The target is a DNA mismatch repair protein MutS connector domain-containing protein from Mesangiospermae.

Target sequence: MEDDGGERSSFVVGLIENRAKEVGMAAFDLRSASLHLSQYIETSSSYQNTNTLLRFYDPCVIIVPPNKLAADGMVGVSELVDRCYSTVRKVVFARGCFDDTKGAVLIQNLAAEEPLALGLDTYYKQHYLSLAAAAATIKWIEAEKGVIVTNHSLTVCVFFHTVLSYLLR

Starting minibinder sequence: PLSYREREELKLEKAKELDARLEKKYGITFEKDRDILEDPEADPEKYIAYVKAEKELARELKKIMQ

The predicted pose of the binder on its target:
Amino acid sequence: MEDDGGERSSFVVGLIENRAKEVGMAAFDLRSASLHLSQYIETSSSYQNTNTLLRFYDPCVIIVPPNKLAADGMVGVSELVDRCYSTVRKVVFARGCFDDTKGAVLIQNLAAEEPLALGLDTYYKQHYLSLAAAAATIKWIEAEKGVIVTNHSLTVCVFFHTVLSYLLR
Amino acid sequence: PLSYREREELKLEKAKELDARLEKKYGITFEKDRDILEDPEADPEKYIAYVKAEKELARELKKIMQ
């Protein structure tokens, strides 16, 4: 029927982790053409913060980089997706697609608001993982669905510590 | 137009009002009852209420956070 997209989430979520247990997430809503950016530290091996956000977004697709060698089968974001989100389509994109510089340029070109108005003047230096996730996520969407956002039309929501702390409570 | 900081504060204010409304509606507390997600069998009725509240919260928060 005409409401198939309303029954499942329209979010595509990209994730990337550094070696310090810091995770960057980019959540793109295909229905509204909006992009949510967050970056946070996982304080435990259970990835509780990532799970909280993935429950919030309920994505239809999750995009991750390839696993590097994991000692003793340790949990990473790609393994977390396999173990806890096996019913969700997983896409593995080359690490080169997770390019924070390209992510910053994409946001500058696509966002409806200027980067300063979004609070991004210091974000690029400290929160590069979310920009890297954005680059990969937008690249995948363009490859799969064609160009769905014109320049200066993307709603971008950047979550700093106050709103992010609320979401992760 | 509002600054980024002012918009973030407004979003947080709206989110807290939504929390209170949903907590009253479903008879749960998002902070105190969160552990029910890890052990649904401890209180199945609270688990169901919490999950319903969380789903409605997520829907409404996505509108607020936009």

Every structure and every effect on binding described here is computed, not measured in an experiment.

## Mutant 1

Q: With p.Glu8Gln, p.Leu12Ile and p.Glu54Pro in the starting binder, is predicted binding tightened or loosened?

A: Greatly loosened, by the look of it. In helix 1, Gln8 trades hydrogen bonds with the target's Phe160 backbone and Thr162 for one with the Val158 backbone, while Ile12 adds contact with Val163. Pro54 gives up a salt bridge to the target's Arg55 and may distort helix 3. Proline is a plausible culprit, though it is not tested alone. The starting design remains the baseline.

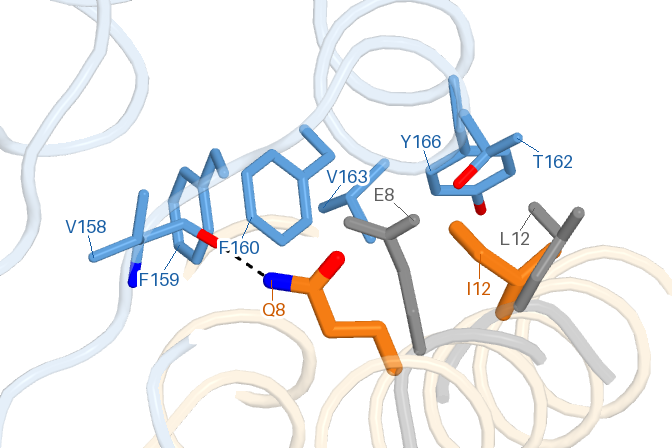
Binder mutations p.Glu8Gln and p.Leu12Ile near the target's Val158, Phe160, Thr162, Val163 and Tyr166, with old side chains gray, new ones orange and target residues blue. Dashes in these pictures mark polar contacts in a single prediction; the text counts only contacts that most of the models share.

## Mutant 2

Q: Would p.Asp19Ile help or hurt the modelled interaction?

A: Help. In helix 1, Asp19 has a hydrogen bond to the target's Tyr166 and a salt bridge to Arg169, whereas Ile19 only grazes Val163, Tyr166 and Leu167. The binder repositions, and its Tyr4 switches from bonding with the target's Val158 backbone to that of Val156. The gain may come from this new fit, or from removing a charge beside hydrophobic residues. This mutant becomes the baseline.

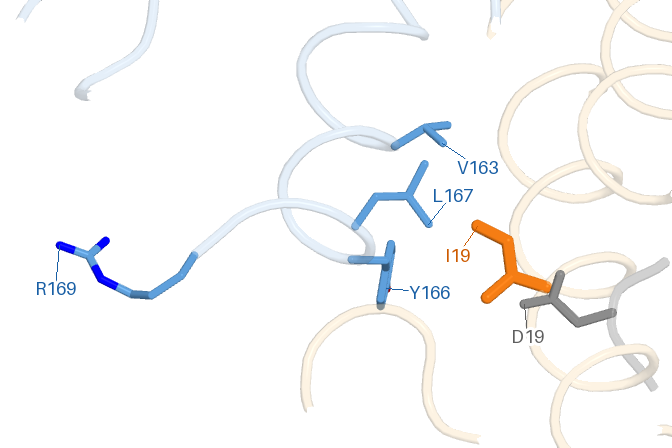
p.Asp19Ile with the target's Val163, Tyr166, Leu167 and Arg169.

## Mutant 3

Q: How do p.Glu8Gln and p.Ala58Phe rate as modifications to predicted binding?

A: Beneficial, most likely. In helix 3, Ala58 reaches only the target's Phe56, while the larger Phe58 lies against Arg55 too. An aromatic ring suits both a neighbouring ring and arginine's long, flat-tipped side chain. Gln8 loses contact with the target's Phe159 and just brushes Cys157. The contacts point to Phe58, although this pairing cannot separate the mutations. Both join the baseline.

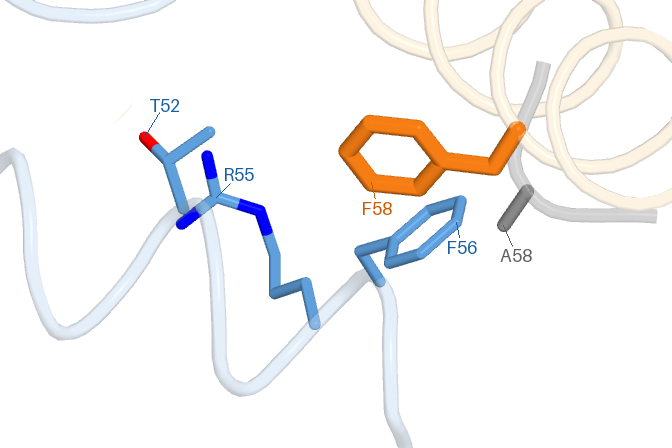
p.Ala58Phe with the target's Thr52, Arg55 and Phe56.

## Mutant 4

Q: Do p.Lys16Glu, p.Glu17Lys and p.Leu18Ala compromise predicted binding relative to the baseline?

A: No, they roughly match it. Glu16 rests against the target's Tyr166, as lysine does, and adds a hydrogen bond to it. Binder positions 17 and 18, also in helix 1, make no lasting contact with the target before or after, which probably explains their tolerance. The baseline stays.

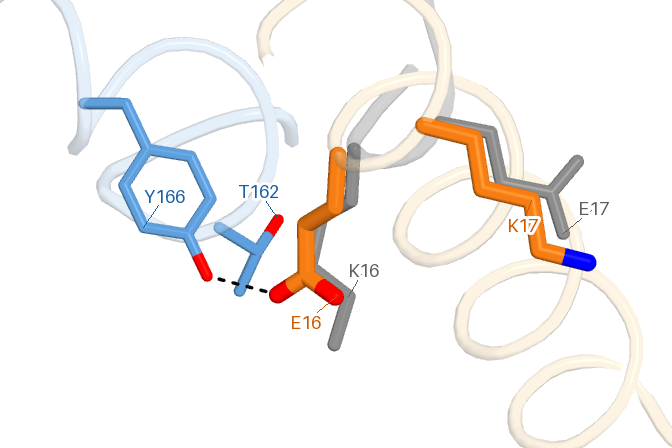
p.Lys16Glu and p.Glu17Lys with the target's Thr162 and Tyr166.

## Mutant 5

Q: Is the target expected to be bound less tightly after p.Asp35Ala?

A: No, about equally tightly. Asp35 in helix 2 hydrogen-bonds to the target's Gln48, which alanine scarcely reaches. That bond seems dispensable, perhaps because water serves both partners nearly as well. The mutation is not kept.

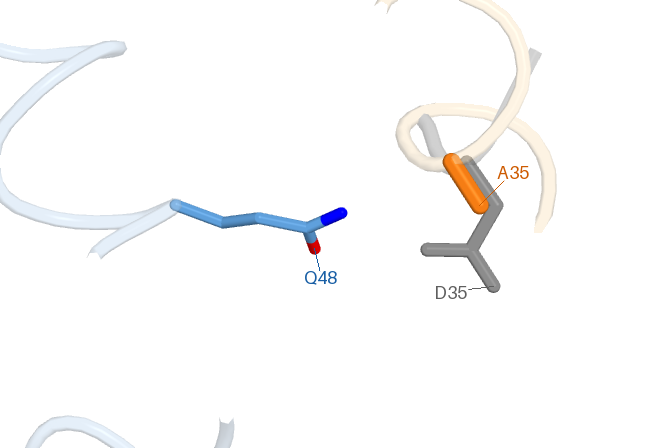
p.Asp35Ala with the target's Gln48.

## Mutant 6

Q: How is the computed favourability of binding affected by p.Glu31Thr and p.Glu38Asn?

A: It is essentially unaffected. Thr31 loses the salt bridge to the target's Arg169 but stays against it and also meets Tyr166 and Leu167. The shorter Asn38 gives up hydrogen bonds to the target's Ser46 and Gln48. The added packing may offset the polar losses along helix 2, or those bonds may be worth little. Neither mutation is kept.

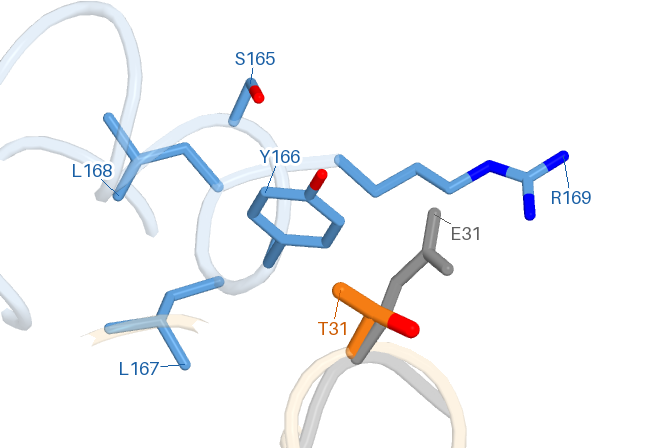
p.Glu31Thr with the target's Tyr166, Leu167 and Arg169.

## Mutant 7

Q: With p.Lys16Glu alone, is predicted binding tightened or loosened?

A: Seemingly neither. Lysine and glutamate both lie against the target's Tyr166. Since reversing the charge changes so little, the contact probably relies on the carbon stem they share. The baseline is unchanged.

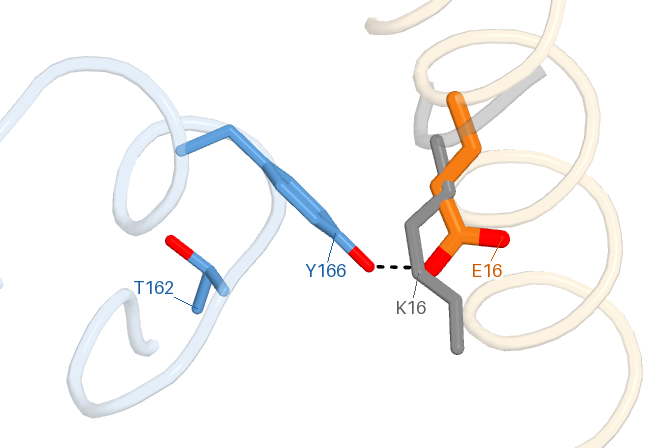
p.Lys16Glu with the target's Thr162 and Tyr166.

## Mutant 8

Q: Would p.Glu38Lys and p.Lys62Ala help or hurt the modelled interaction?

A: Hurt, and badly. Lys38 abandons the hydrogen bonds to the target's Ser46 and Gln48. In helix 3, Lys62 lies along the target's Phe56 and bonds to its backbone, and alanine does neither. The binder moves, and its Tyr4 and Arg7 lose the target's Glu113. Mutant 6 tolerates losing the Glu38 bonds, so suspicion falls on Ala62, though a positive charge at 38 could also matter. Both are discarded.

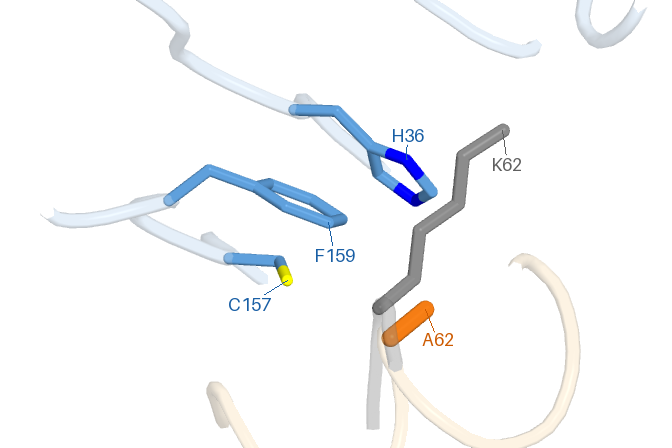
p.Lys62Ala with the target's His36, Cys157 and Phe159, the old binder laid onto the new pose.

## Mutant 9

Q: How does p.Leu12Asn rate as a modification to predicted binding?

A: Neutral, most likely. Leu12 in helix 1 touches the target's Val163. Asn12 keeps that contact, reaches Thr162 and hydrogen-bonds to the Val163 backbone. The polar gain may simply balance the loss of a hydrophobic side chain. The baseline stands.

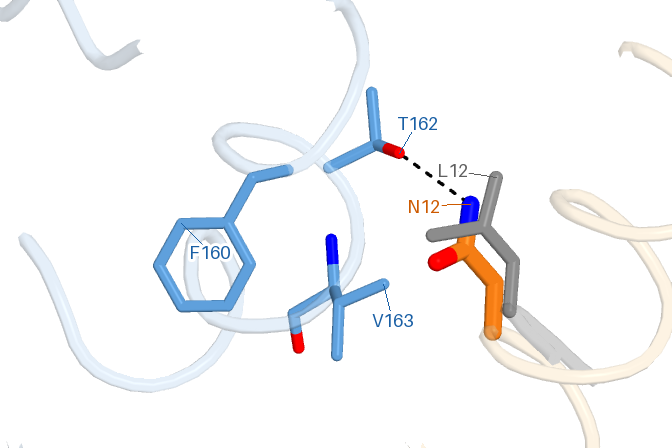
p.Leu12Asn with the target's Phe160, Thr162 and Val163.

## Mutant 10

Q: Does p.Arg7Leu compromise predicted binding relative to the baseline?

A: No, it is about level. Arg7, early in helix 1, forms a salt bridge with the target's Glu113, and leucine finds no stable partner. Charge pairs open to solvent often contribute little, which may be the case here. Arg7 stays.

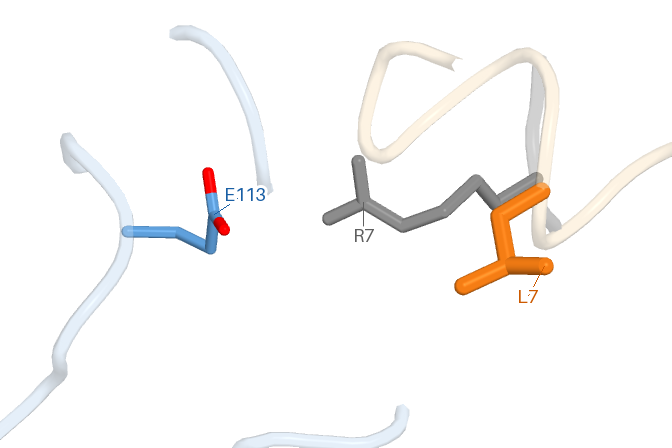
p.Arg7Leu with the target's Glu113.

## Mutant 11

Q: Is the target expected to be bound less tightly after p.Phe58Ala?

A: Yes, far less tightly. Alanine still touches the target's Phe56 but no longer covers Arg55, and a new salt bridge from the binder's Asp35 to the target's Arg169 does not compensate. This reversal isolates position 58 and supports the ring as the source of the gain in mutant 3. Phe58 stays.

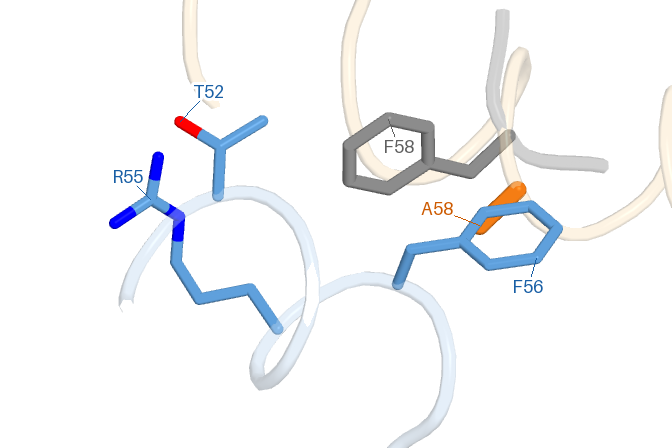
p.Phe58Ala with the target's Thr52, Arg55 and Phe56.

## Mutant 12

Q: How is the computed favourability of binding affected by p.Arg5Leu?

A: It hardly changes. Arg5, near the start of helix 1, hydrogen-bonds to the backbone of the target's Leu116, while leucine makes no persistent contact. This bond at the end of the binder appears to be optional. The mutation is not adopted.

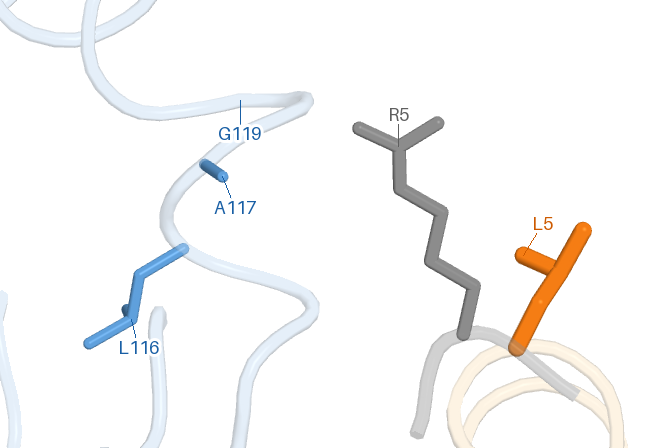
p.Arg5Leu with the target's Leu116, Ala117 and Gly119.

## Mutant 13

Q: With p.Arg7Lys, p.Phe58His and p.Lys62Ser, is predicted binding tightened or loosened?

A: Sharply loosened, by the look of it. The binder cannot be placed reliably, so its new contacts are unknown. Position 7 tolerates even leucine, which points to helix 3. There, the more polar His58 and the short Ser62 replace side chains that both lie against the target's Phe56. The baseline is retained.

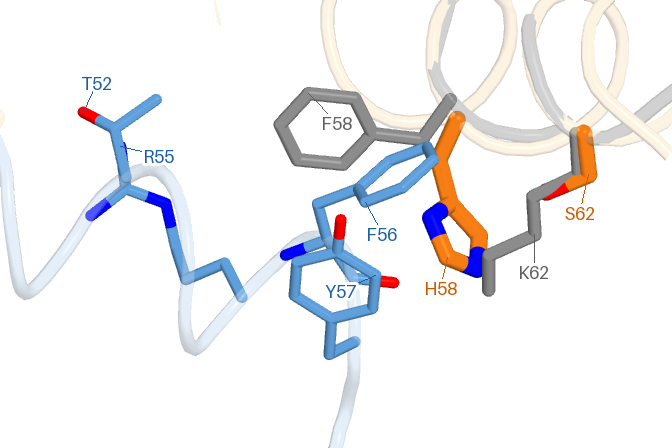
p.Phe58His and p.Lys62Ser with the target's Arg55 and Phe56, the mutant laid onto the baseline's pose.

## Mutant 14

Q: Would p.Leu12Asn, p.Lys16Glu and p.Glu17Lys help or hurt the modelled interaction?

A: Neither, really. Asn12 hydrogen-bonds to the backbone of the target's His161 and Val163, but Glu16 only skims Tyr166 and Lys17 stays off the target. The binder's Tyr4 also loses its bond to the target's Val156, so gains and losses may cancel. The baseline holds.

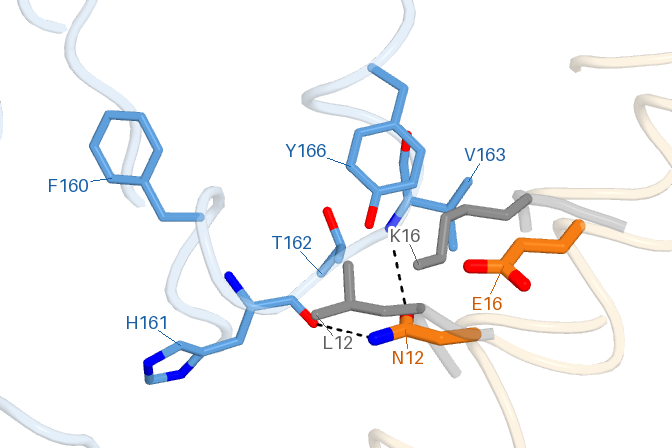
p.Leu12Asn and p.Lys16Glu with the target's His161, Thr162, Val163 and Tyr166.

## Mutant 15

Q: How do p.Ile19His and p.Phe58Ala rate as modifications to predicted binding?

A: Very harmful, most likely. Ile19 sits against the target's Tyr166 and Leu167 in the baseline, whereas His19 makes no stable contact here. Ala58 again leaves the target's Arg55 uncovered. Because p.Phe58Ala causes a large loss by itself, this mutant says little about histidine. Neither mutation is carried forward.

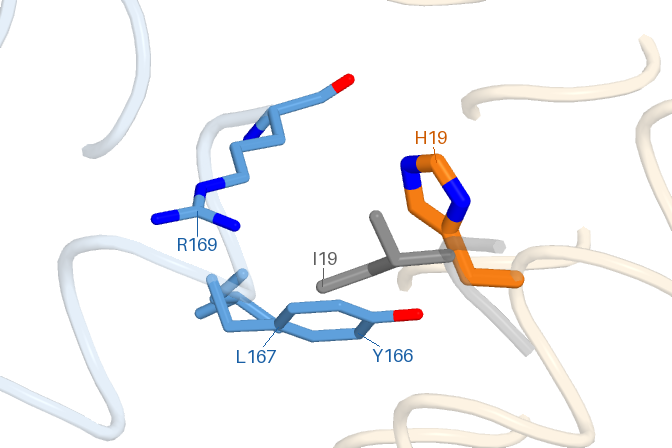
p.Ile19His with the target's Tyr166, Leu167 and Arg169.

## Mutant 16

Q: Do p.Phe58Met and p.Lys62Glu compromise predicted binding relative to the baseline?

A: Yes, severely. No trustworthy placement of the binder emerges, so any explanation is tentative. Methionine lacks the flat ring that meets the target's Arg55 and Phe56, and glutamate cannot donate lysine's hydrogen bond to the Phe56 backbone. Either could be responsible, and both are dropped.

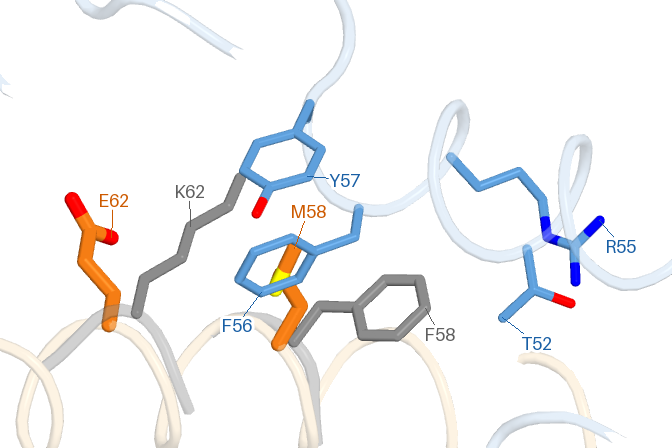
p.Phe58Met and p.Lys62Glu with the target's Arg55 and Phe56, the mutant laid onto the baseline's pose.

## Mutant 17

Q: Is the target expected to be bound less tightly after p.Leu12Asn, p.Lys16Glu and p.Ile19His?

A: No, more tightly. Asn12 bonds to the backbone of the target's His161 and Val163, and Glu16 rests on Tyr166. His19 keeps isoleucine's contact with Tyr166 and also reaches the target's Arg169, bonding to its backbone. The binder's Phe58 and Leu61 now meet the target's Leu167.

Asn12 and Glu16 are neutral in earlier mutants, so a ring that can both pack and hydrogen-bond at 19 is the likely difference. It may need their support, however, and it makes no such contacts alongside Ala58 in mutant 15. All three mutations enter the baseline.

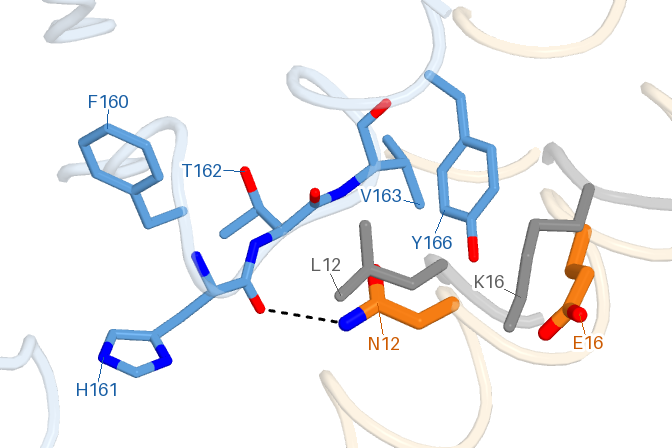
p.Leu12Asn and p.Lys16Glu with the target's His161, Thr162, Val163 and Tyr166.

## Mutant 18

Q: How is the computed favourability of binding affected by p.Glu31Asp?

A: It goes down. Glu31 in helix 2 lies against the target's Arg169, which the shorter aspartate hardly reaches, and the binder's His19 loses its bond to that residue's backbone. Threonine preserves contact with Arg169 and is tolerated in mutant 6, on an earlier baseline, so packing seems to matter more than charge. Glu31 stays.

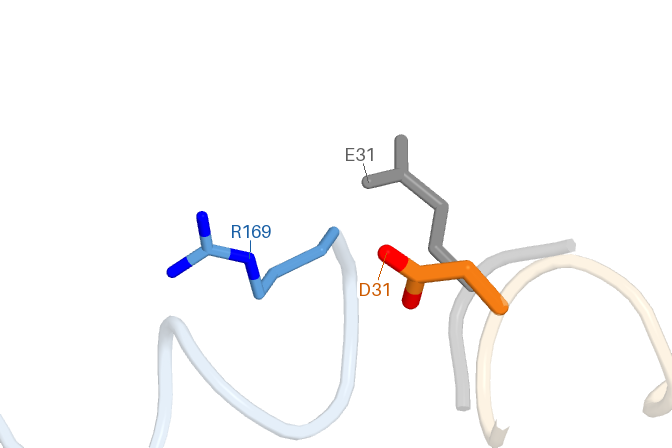
p.Glu31Asp with the target's Arg169.

## Mutant 19

Q: With p.Leu37Glu, is predicted binding tightened or loosened?

A: Much loosened, by the look of it. Leu37 in helix 2 only brushes the target's Arg55, and glutamate forms a salt bridge with it. Yet the binder's His19 loses its bond to the target's Arg169, Leu61 leaves the target's Leu167, and the binder's Arg34 sits close to the like-charged Arg169. Leucine may help hold the binder's helices in place, a role a charged residue would fill poorly. The mutation is rejected.

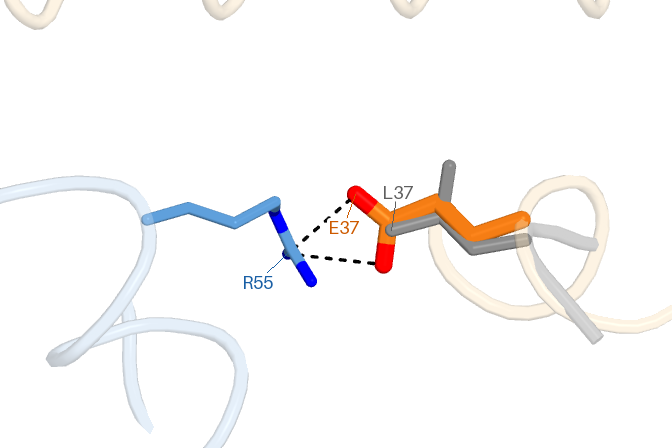
p.Leu37Glu with the target's Arg55.

## What the predictions favour

Mutant 17 is the best design overall, with a confidently modelled interface and much better predicted binding than the start. It carries p.Glu8Gln, p.Leu12Asn, p.Lys16Glu, p.Ile19His and p.Ala58Phe.

Final sequence: PLSYRERQELKNEKAEELHARLEKKYGITFEKDRDILEDPEADPEKYIAYVKAEKELFRELKKIMQ

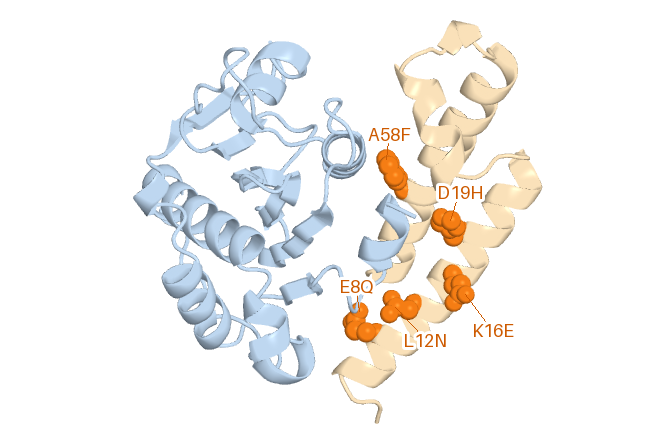
The whole final complex, with the target pale blue, the binder pale orange and side chains that differ from the start as orange spheres.

The predictions most clearly favour a large aromatic side chain at binder position 58, against the target's Arg55, Phe56 and Leu167. They also favour keeping Lys62 against the target's Phe56, although it is only ever changed alongside other residues. Nearby, the binder's Leu61 and Met65 cover the hydrophobic Val163, Leu164 and Leu167 of the target, and Tyr4 rests against Ala117 and Leu118 at the start of helix 1. None of these three binder residues is tested.

Around the target's Tyr166 and Arg169, the models favour an uncharged side chain at binder position 19, best seen as histidine together with Asn12 and Glu16. They also favour a residue at 31 that stays in contact with Arg169. Binder positions 5, 7, 16, 17, 18 and 35 tolerate the substitutions tried.

The changes to avoid are alanine at 58, aspartate at 31, glutamate at 37 and probably proline at 54 in helix 3. On this target, an extra salt bridge or hydrogen bond does not by itself promise better predicted binding, and preserving the packing around it appears to matter more.